Q: The target is the copper chaperone PCu(A)C from a Gammaproteobacteria bacterium: MNTIRSYLKYFVIILIGFQGSLVHSFMSGVEKEKDGGQKLEITSGVIHMGPKSVNVFAGYGVFENNSDKNIEIYKLTSPVFDKTEIHSTKISNSGTAKMIKLESLLIPADKNVKLNHGAKHVMFLGKRRDLKIGEIIKVVAYDRNEIRYMLHFKVIDPRDSNKHSDHHHHAH

The starting minibinder is: MTTITITLTVPRKITKEEEEWTRFYRRELLKLLIEAAKKGERFPEIGPGLLVLSPDGELIVKISD

This is the structural model for those sequences.
């Protein structure tokens, strides 16, 4: 029986006094090309690399609906993968974590929907070739009206990112 | 005192590289669970993290006070 168990015992002491830093982020950087702009775009689209033996990859980014109509994405495809899906990972009341495939994703008119590792994400299943750090993967999104959107995801190594801000450099 | 236990059961031998990735994803999951606890949430939405190593694996999170 090949079982991996990861036990982390954490002693929580309620610390007083951290105020949240309120960051007002103004995102006016979505450029619409007058004659070629898509109504649905993704910004900061990434695919997280994994170990060589793994054939499943997580994707993240921000869907931006630049139209006055709701867009409901029900299907994703990519020539690089057997399946491309939108998932959520939930922990049940019993503590079991499970990935749940979403049948669709609603991006409301003039709104953004963020995909991140603490929320909904794209799952890329069954790579048809090896991925390279820095390459751009093309993904086609289909809405309920059968309109297609070309999305781009950059392959990165998530362990090299400083967005986690992890300073656990304990000398041991 | 709160104890958080993260258990991943995988029905195969894992490689040394996969073990290193497991440590990374375990740390990331712990960060999310701690942030949720600060907001009074026990079980937030999480990323696929540890489950990408084995989609057929079983991931159990226990939180006990």
């Amino acid at each position: 029986m090949n079982t991996i168990r990861s036990y982390l015992k954490y002693f929580v002491i309620i610390l007083i006094g951290f105020q949240g830093s309120l960051v007002h982020s103004f995102m006016s950087g979505v450029e619409k090309e007058k004659d070629g702009g898509q109504k649905l775009e993704i910004t900061s689209g990434v695919i997280h690399m994994g170990p060589k033996s793994v054939n499943v990859f997580a994707g993240y980014g921000v869907f931006e609906n630049n139209s006055d109509k709701n867009i409901e994405i029900y299907k994703l495809t990519s020539p690089v993968f057997d399946k491309t899906e939108i998932h959520s990972t939930k922990i049940s009341n019993s503590g079991t974590a499970k990935m749940i495939k979403l049948e669709s994703l609603l991006i409301p008119a003039d709104k953004n929907v963020k995909l991140n590792h603490g929320a909904k994400h794209v799952m890329f299943l069954g790579k048809r070739r090896d991925l390279k750090i820095g390459e751009i993967i093309k993904v086609v999104a289909y809405d309920r009206n059968e309109i297609r959107y070309m999305l781009h995801f950059k392959v990165i190594d998530p362990r090299d990112s400083n967005k986690h801000s992890d300073h656990h450099h304990h000398a041991h | 005192m709160t104890t958080i236990t993260i258990t991943l059961t995988v029905p195969r031998k894992i490689t040394k590289e996969e073990e290193e990735w497991t440590r990374f994803y375990r740390r990331e999951l712990l960060k999310l669970l701690i942030e949720a606890a600060k907001k009074g949430e026990r079980f937030p939405e999480i990323g696929p993290g540890l489950l990408v190593l084995s989609p057929d694996g079983e991931l159990i999170v226990k939180i006990s006070d």

A: All structures and binding changes here are computed predictions, not experimental observations.

Q: The binder's R26 and A37, in its first helix, make no steady contact with the target. Any binding penalty from R26M with A37V?

A: None; the prediction is a bonus, and this becomes the working design. Neither new residue holds the target, but the pose shifts, bringing binder I60 against target G95 and T96. The effect may be indirect, and neither edit can be credited alone.

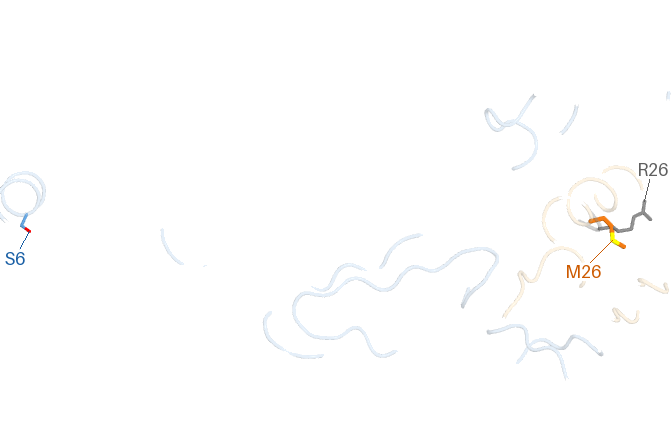
R26M near target S6, with the old side chain gray, the new one orange and target residues blue. Dashes in these pictures mark polar contacts in a single prediction; the text goes by what most predictions agree on, which may be fewer bonds.

Q: Binder F24, in the same helix, rests against target P158 and R159. Is the F24L variant predicted to be the better binder?

A: No, predicted far worse, with no reliable pose. A flat aromatic ring probably fits against proline and arginine in a way that branched leucine cannot.

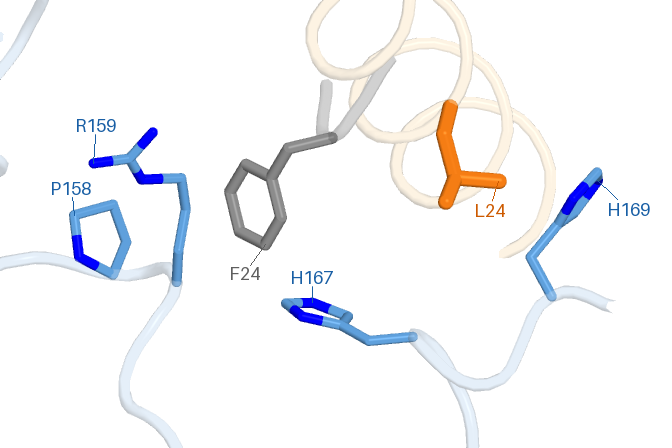
F24L with target P158 and R159.

Q: Binder L51, in the second helix, lies against target A97, K98 and M99. What is the expected affinity change for L51E?

A: A large decrease, and the model cannot place the binder with confidence. Despite the nearby lysine, this patch likely needs a nonpolar partner, and burying a carboxylate is costly.

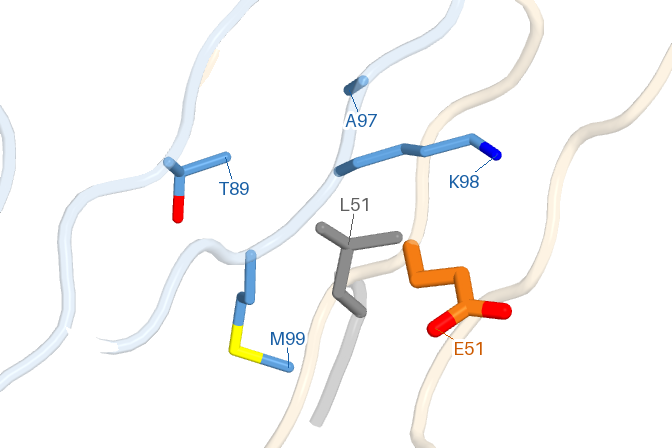
L51E with target A97, K98 and M99.

Q: Binder K62, in the second strand, only grazes target S94 and G95. Would K62P be a step backward?

A: Yes, predicted binding worsens sharply, leaving no dependable pose. Proline lacks an amide hydrogen and restricts the backbone, so it may distort the strand that pairs with the target.

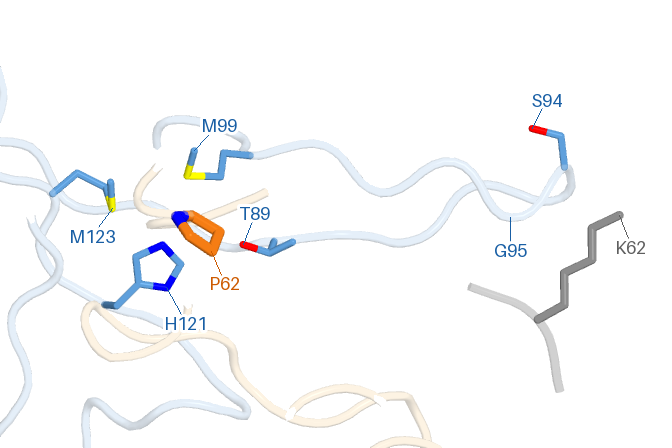
K62P with target S94 and G95.

Q: Next door, binder V61 touches target I91 and shares a backbone hydrogen bond with target G95. Would V61E disrupt binding?

A: Yes, binding is predicted to be badly disrupted, and no convincing complex emerges. Valine suits both a strand and an isoleucine neighbor; charged glutamate probably serves neither as well.

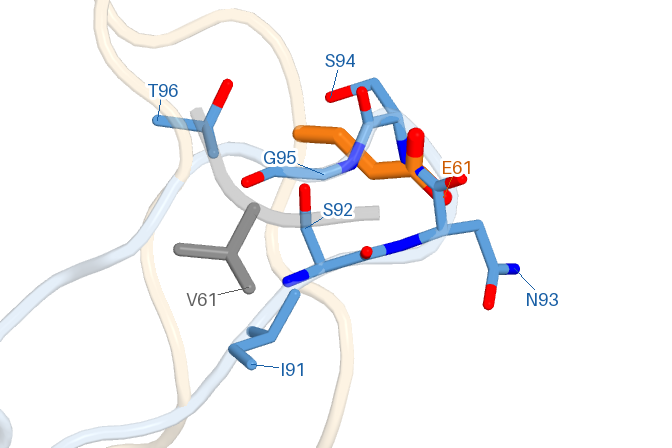
V61E with target I91 and G95.

Q: Binder E17, in the first helix, touches target P51 and hydrogen-bonds to the backbone of target K52. Any binding penalty from E17I?

A: Yes, a large predicted penalty, with the pose left uncertain. Isoleucine cannot make that hydrogen bond, and its branching may fit the helix poorly.

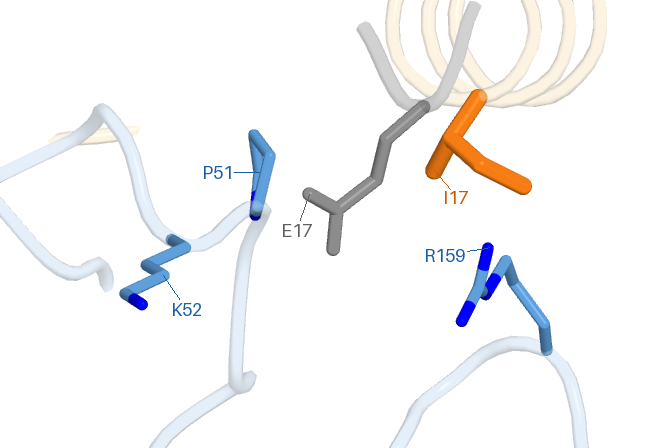
E17I with target P51 and K52.

Q: Binder W21 spans target M49, G50, P51, D157, P158 and R159. Is W21F predicted to bind better?

A: No, predicted comparable, so tryptophan stays. Phenylalanine gives up M49 and D157 but keeps the rest, while binder F24 and E28 pick up target N162 and some contacts elsewhere lapse. A smaller ring apparently covers the essential surface.

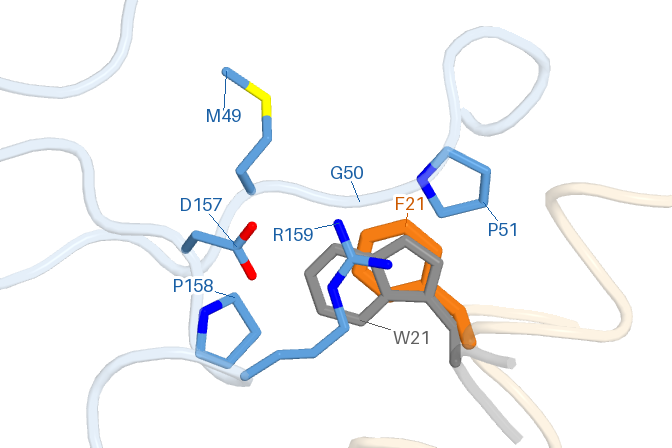
W21F with target M49, G50, P51 and D157 to R159.

Q: Binder L32 sits against target H117 and G118. What is the expected affinity change for L32Q?

A: An increase, and the edit joins the working design. Glutamine keeps H117 and leaves G118. Elsewhere, binder I46 changes how it hydrogen-bonds to target T89, and binder E45 loses its bond to target S88. A polar residue may suit this spot beside histidine, though the contacts do not clearly explain the gain.

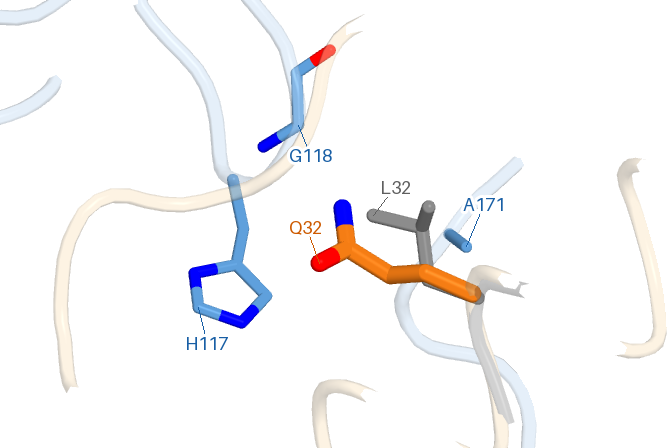
L32Q with target H117 and G118.

Q: Binder T7, in the first strand, just brushes target Y10 and F11. Would T7R be a step backward?

A: No, the prediction is more like standing still, so it is not kept. Arginine finds no steady partner, suggesting a peripheral position. The contact of binder Q32 with target H117 also lapses, at little apparent cost.

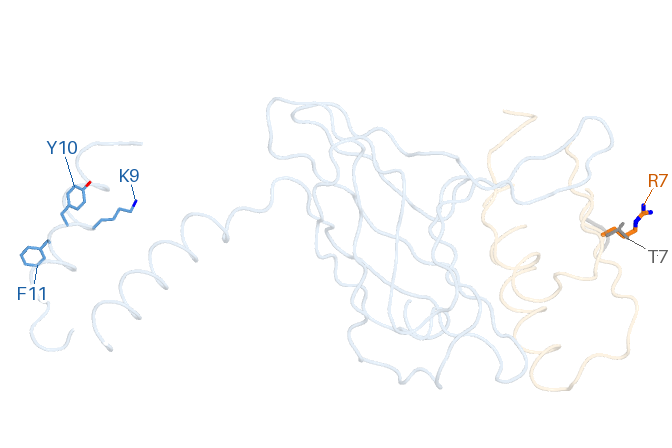
T7R with target K9, Y10 and F11.

Q: Binder T9 has only glancing contact with target L8 and K9. Would T9R disrupt binding?

A: No, predicted binding looks undisturbed, and the working design is unchanged. The pose shifts and this arginine also goes unpartnered, so the strand probably contributes little directly.

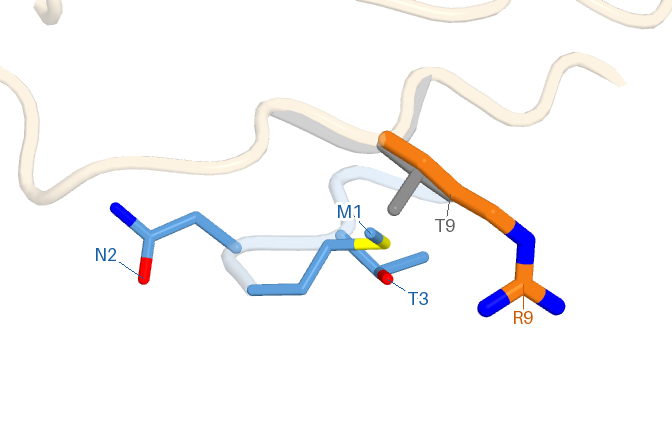
T9R with target M1, N2 and T3.

Q: Binder S54, in a loop, has no lasting target contact. Any binding penalty from S54F?

A: None; it is a predicted bonus and is carried forward. Phenylalanine has no steady target contact either, but the pose shifts. Binder F43 and P44 meet target S92 and I91 respectively, and binder E45 regains target S88, while a few other contacts go. The ring may act by reshaping the binder, but that is an inference.

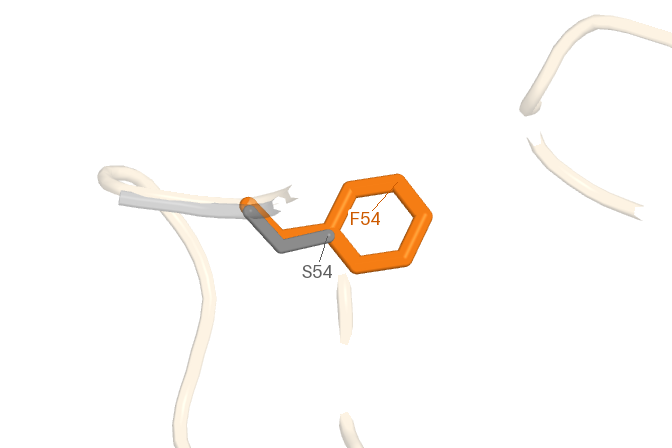
S54F, with no target residue close enough to be drawn.

Q: Binder L59, in the second strand, leans on target A97 and hydrogen-bonds with it backbone to backbone. Is L59Y predicted to be the better binder?

A: No, predicted far worse. The backbone bond survives, but the side-chain contact is lost. Tyrosine is probably too bulky to settle where leucine fits.

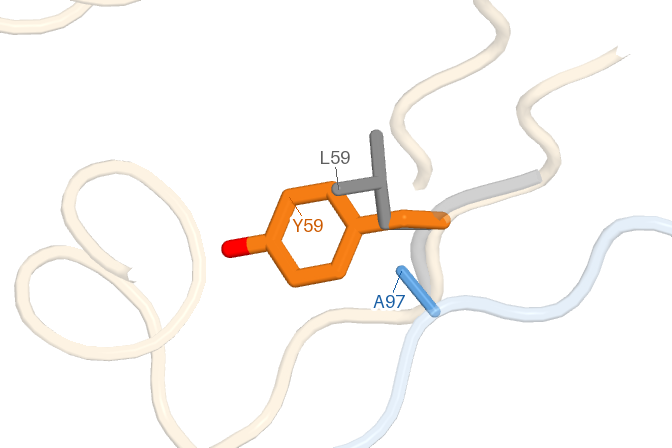
L59Y with target A97.

Q: Binder P48, in the second helix, nestles against target M99, H121 and M123. What is the expected affinity change for P48V?

A: A decrease. Valine keeps M99 and H121 but loses M123, and the backbone bond between binder I46 and target T89 disappears. Proline's rigid ring likely both fills this site and sets up the preceding loop.

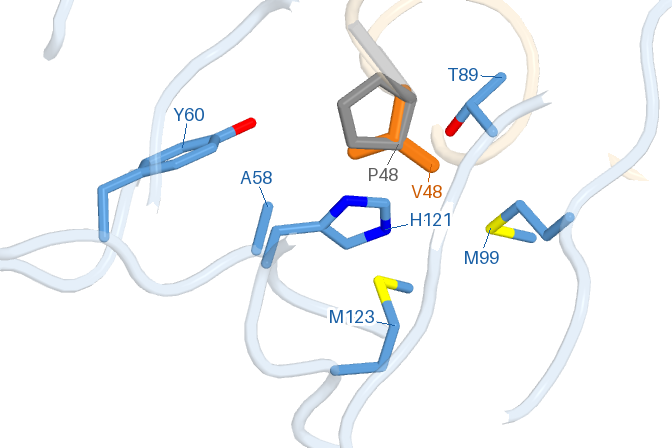
P48V with target M99, H121 and M123.

Q: Back to binder F24, which lies against target P158 and R159. Would F24Q be a step backward?

A: Yes, modelled binding worsens. Glutamine retains R159 but loses P158. Since leucine also does poorly, the site seems to want the ring's shape, beyond simply something nonpolar.

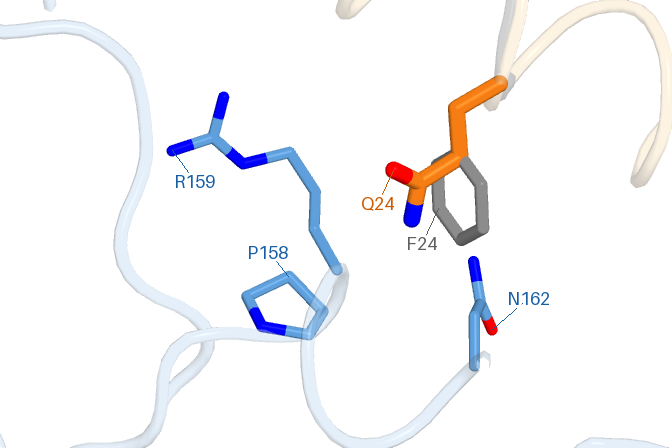
F24Q with target P158, R159 and N162.

Q: Binder V52 touches target V56 and M123, and binder I60 touches target G95 and T96. Would V52M with I60T disrupt binding?

A: No, binding is computed to be about the same, and neither edit is kept. Methionine additionally reaches target F57 and A58, while threonine loses T96. The changes may offset each other, or both may be neutral.

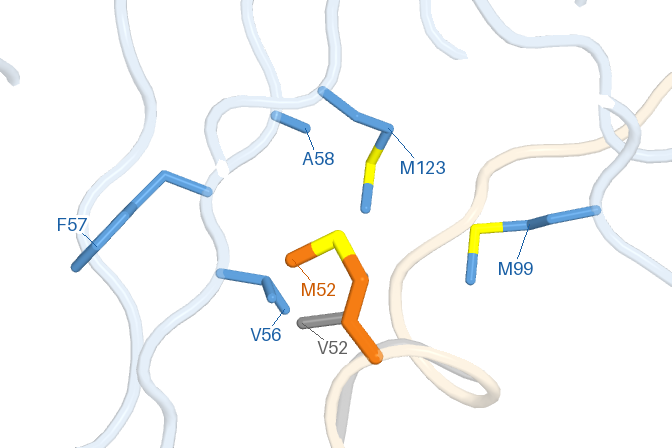
V52M with target V56, F57, A58 and M123.

Q: In the binder's central loop, F43 touches target S92 and N93, while I46 touches target T89 and I91 and pairs with the T89 backbone. Any binding penalty from F43E with I46F?

A: Yes, a predicted penalty. Binder E43 has no steady contact, and binder P44 leaves target I91. Binder F46 keeps T89 and I91 and adds target A97, but no longer pairs backbone to backbone. Losing the ring at 43 or crowding at 46 could be responsible; the edits are not separated.

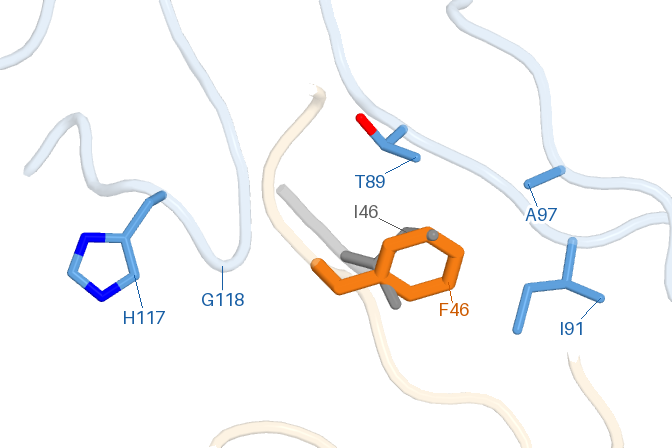
I46F with target T89, I91 and A97.

Q: Which design is best overall?

A: The one carrying R26M, A37V, L32Q and S54F, which has a confidently modelled interface and is predicted to bind far better than the start: MTTITITLTVPRKITKEEEEWTRFYMRELLKQLIEAVKKGERFPEIGPGLLVLFPDGELIVKISD

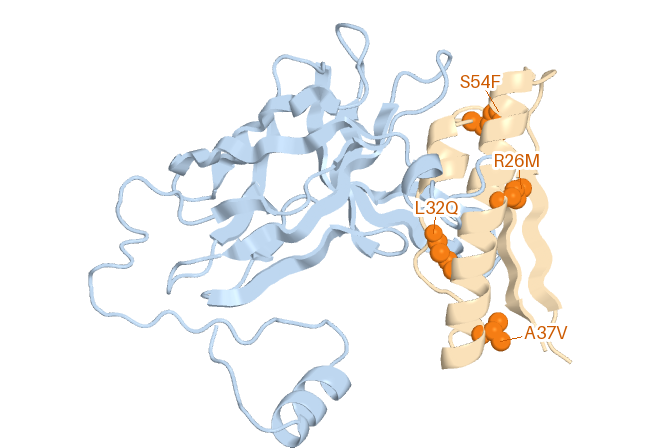
The final complex, with the target pale blue, the binder pale orange and the changed side chains as orange spheres.

Q: What does this target want from a binder?

A: The predictions favor aromatic rings against target P51, P158 and R159: phenylalanine at binder position 24, and tryptophan or phenylalanine at 21. Beside them, glutamate is favored over isoleucine at binder 17.

They also favor closely fitting nonpolar residues along the target's strands: binder P48 against target M99, H121 and M123, binder L51 and L59 against target A97, and binder V61 against target I91. Backbone bonds from binder I46, L59 and V61 to target T89, A97 and G95 hold that face in the model.

Predicted binding suffers from negative charge at binder 51 or 61, tyrosine at 59, proline at 62, or replacing F43 and I46 together with glutamate and phenylalanine. The predicted gains come from glutamine at binder 32, beside target H117, and from nonpolar edits outside the direct interface that appear to adjust how the binder sits.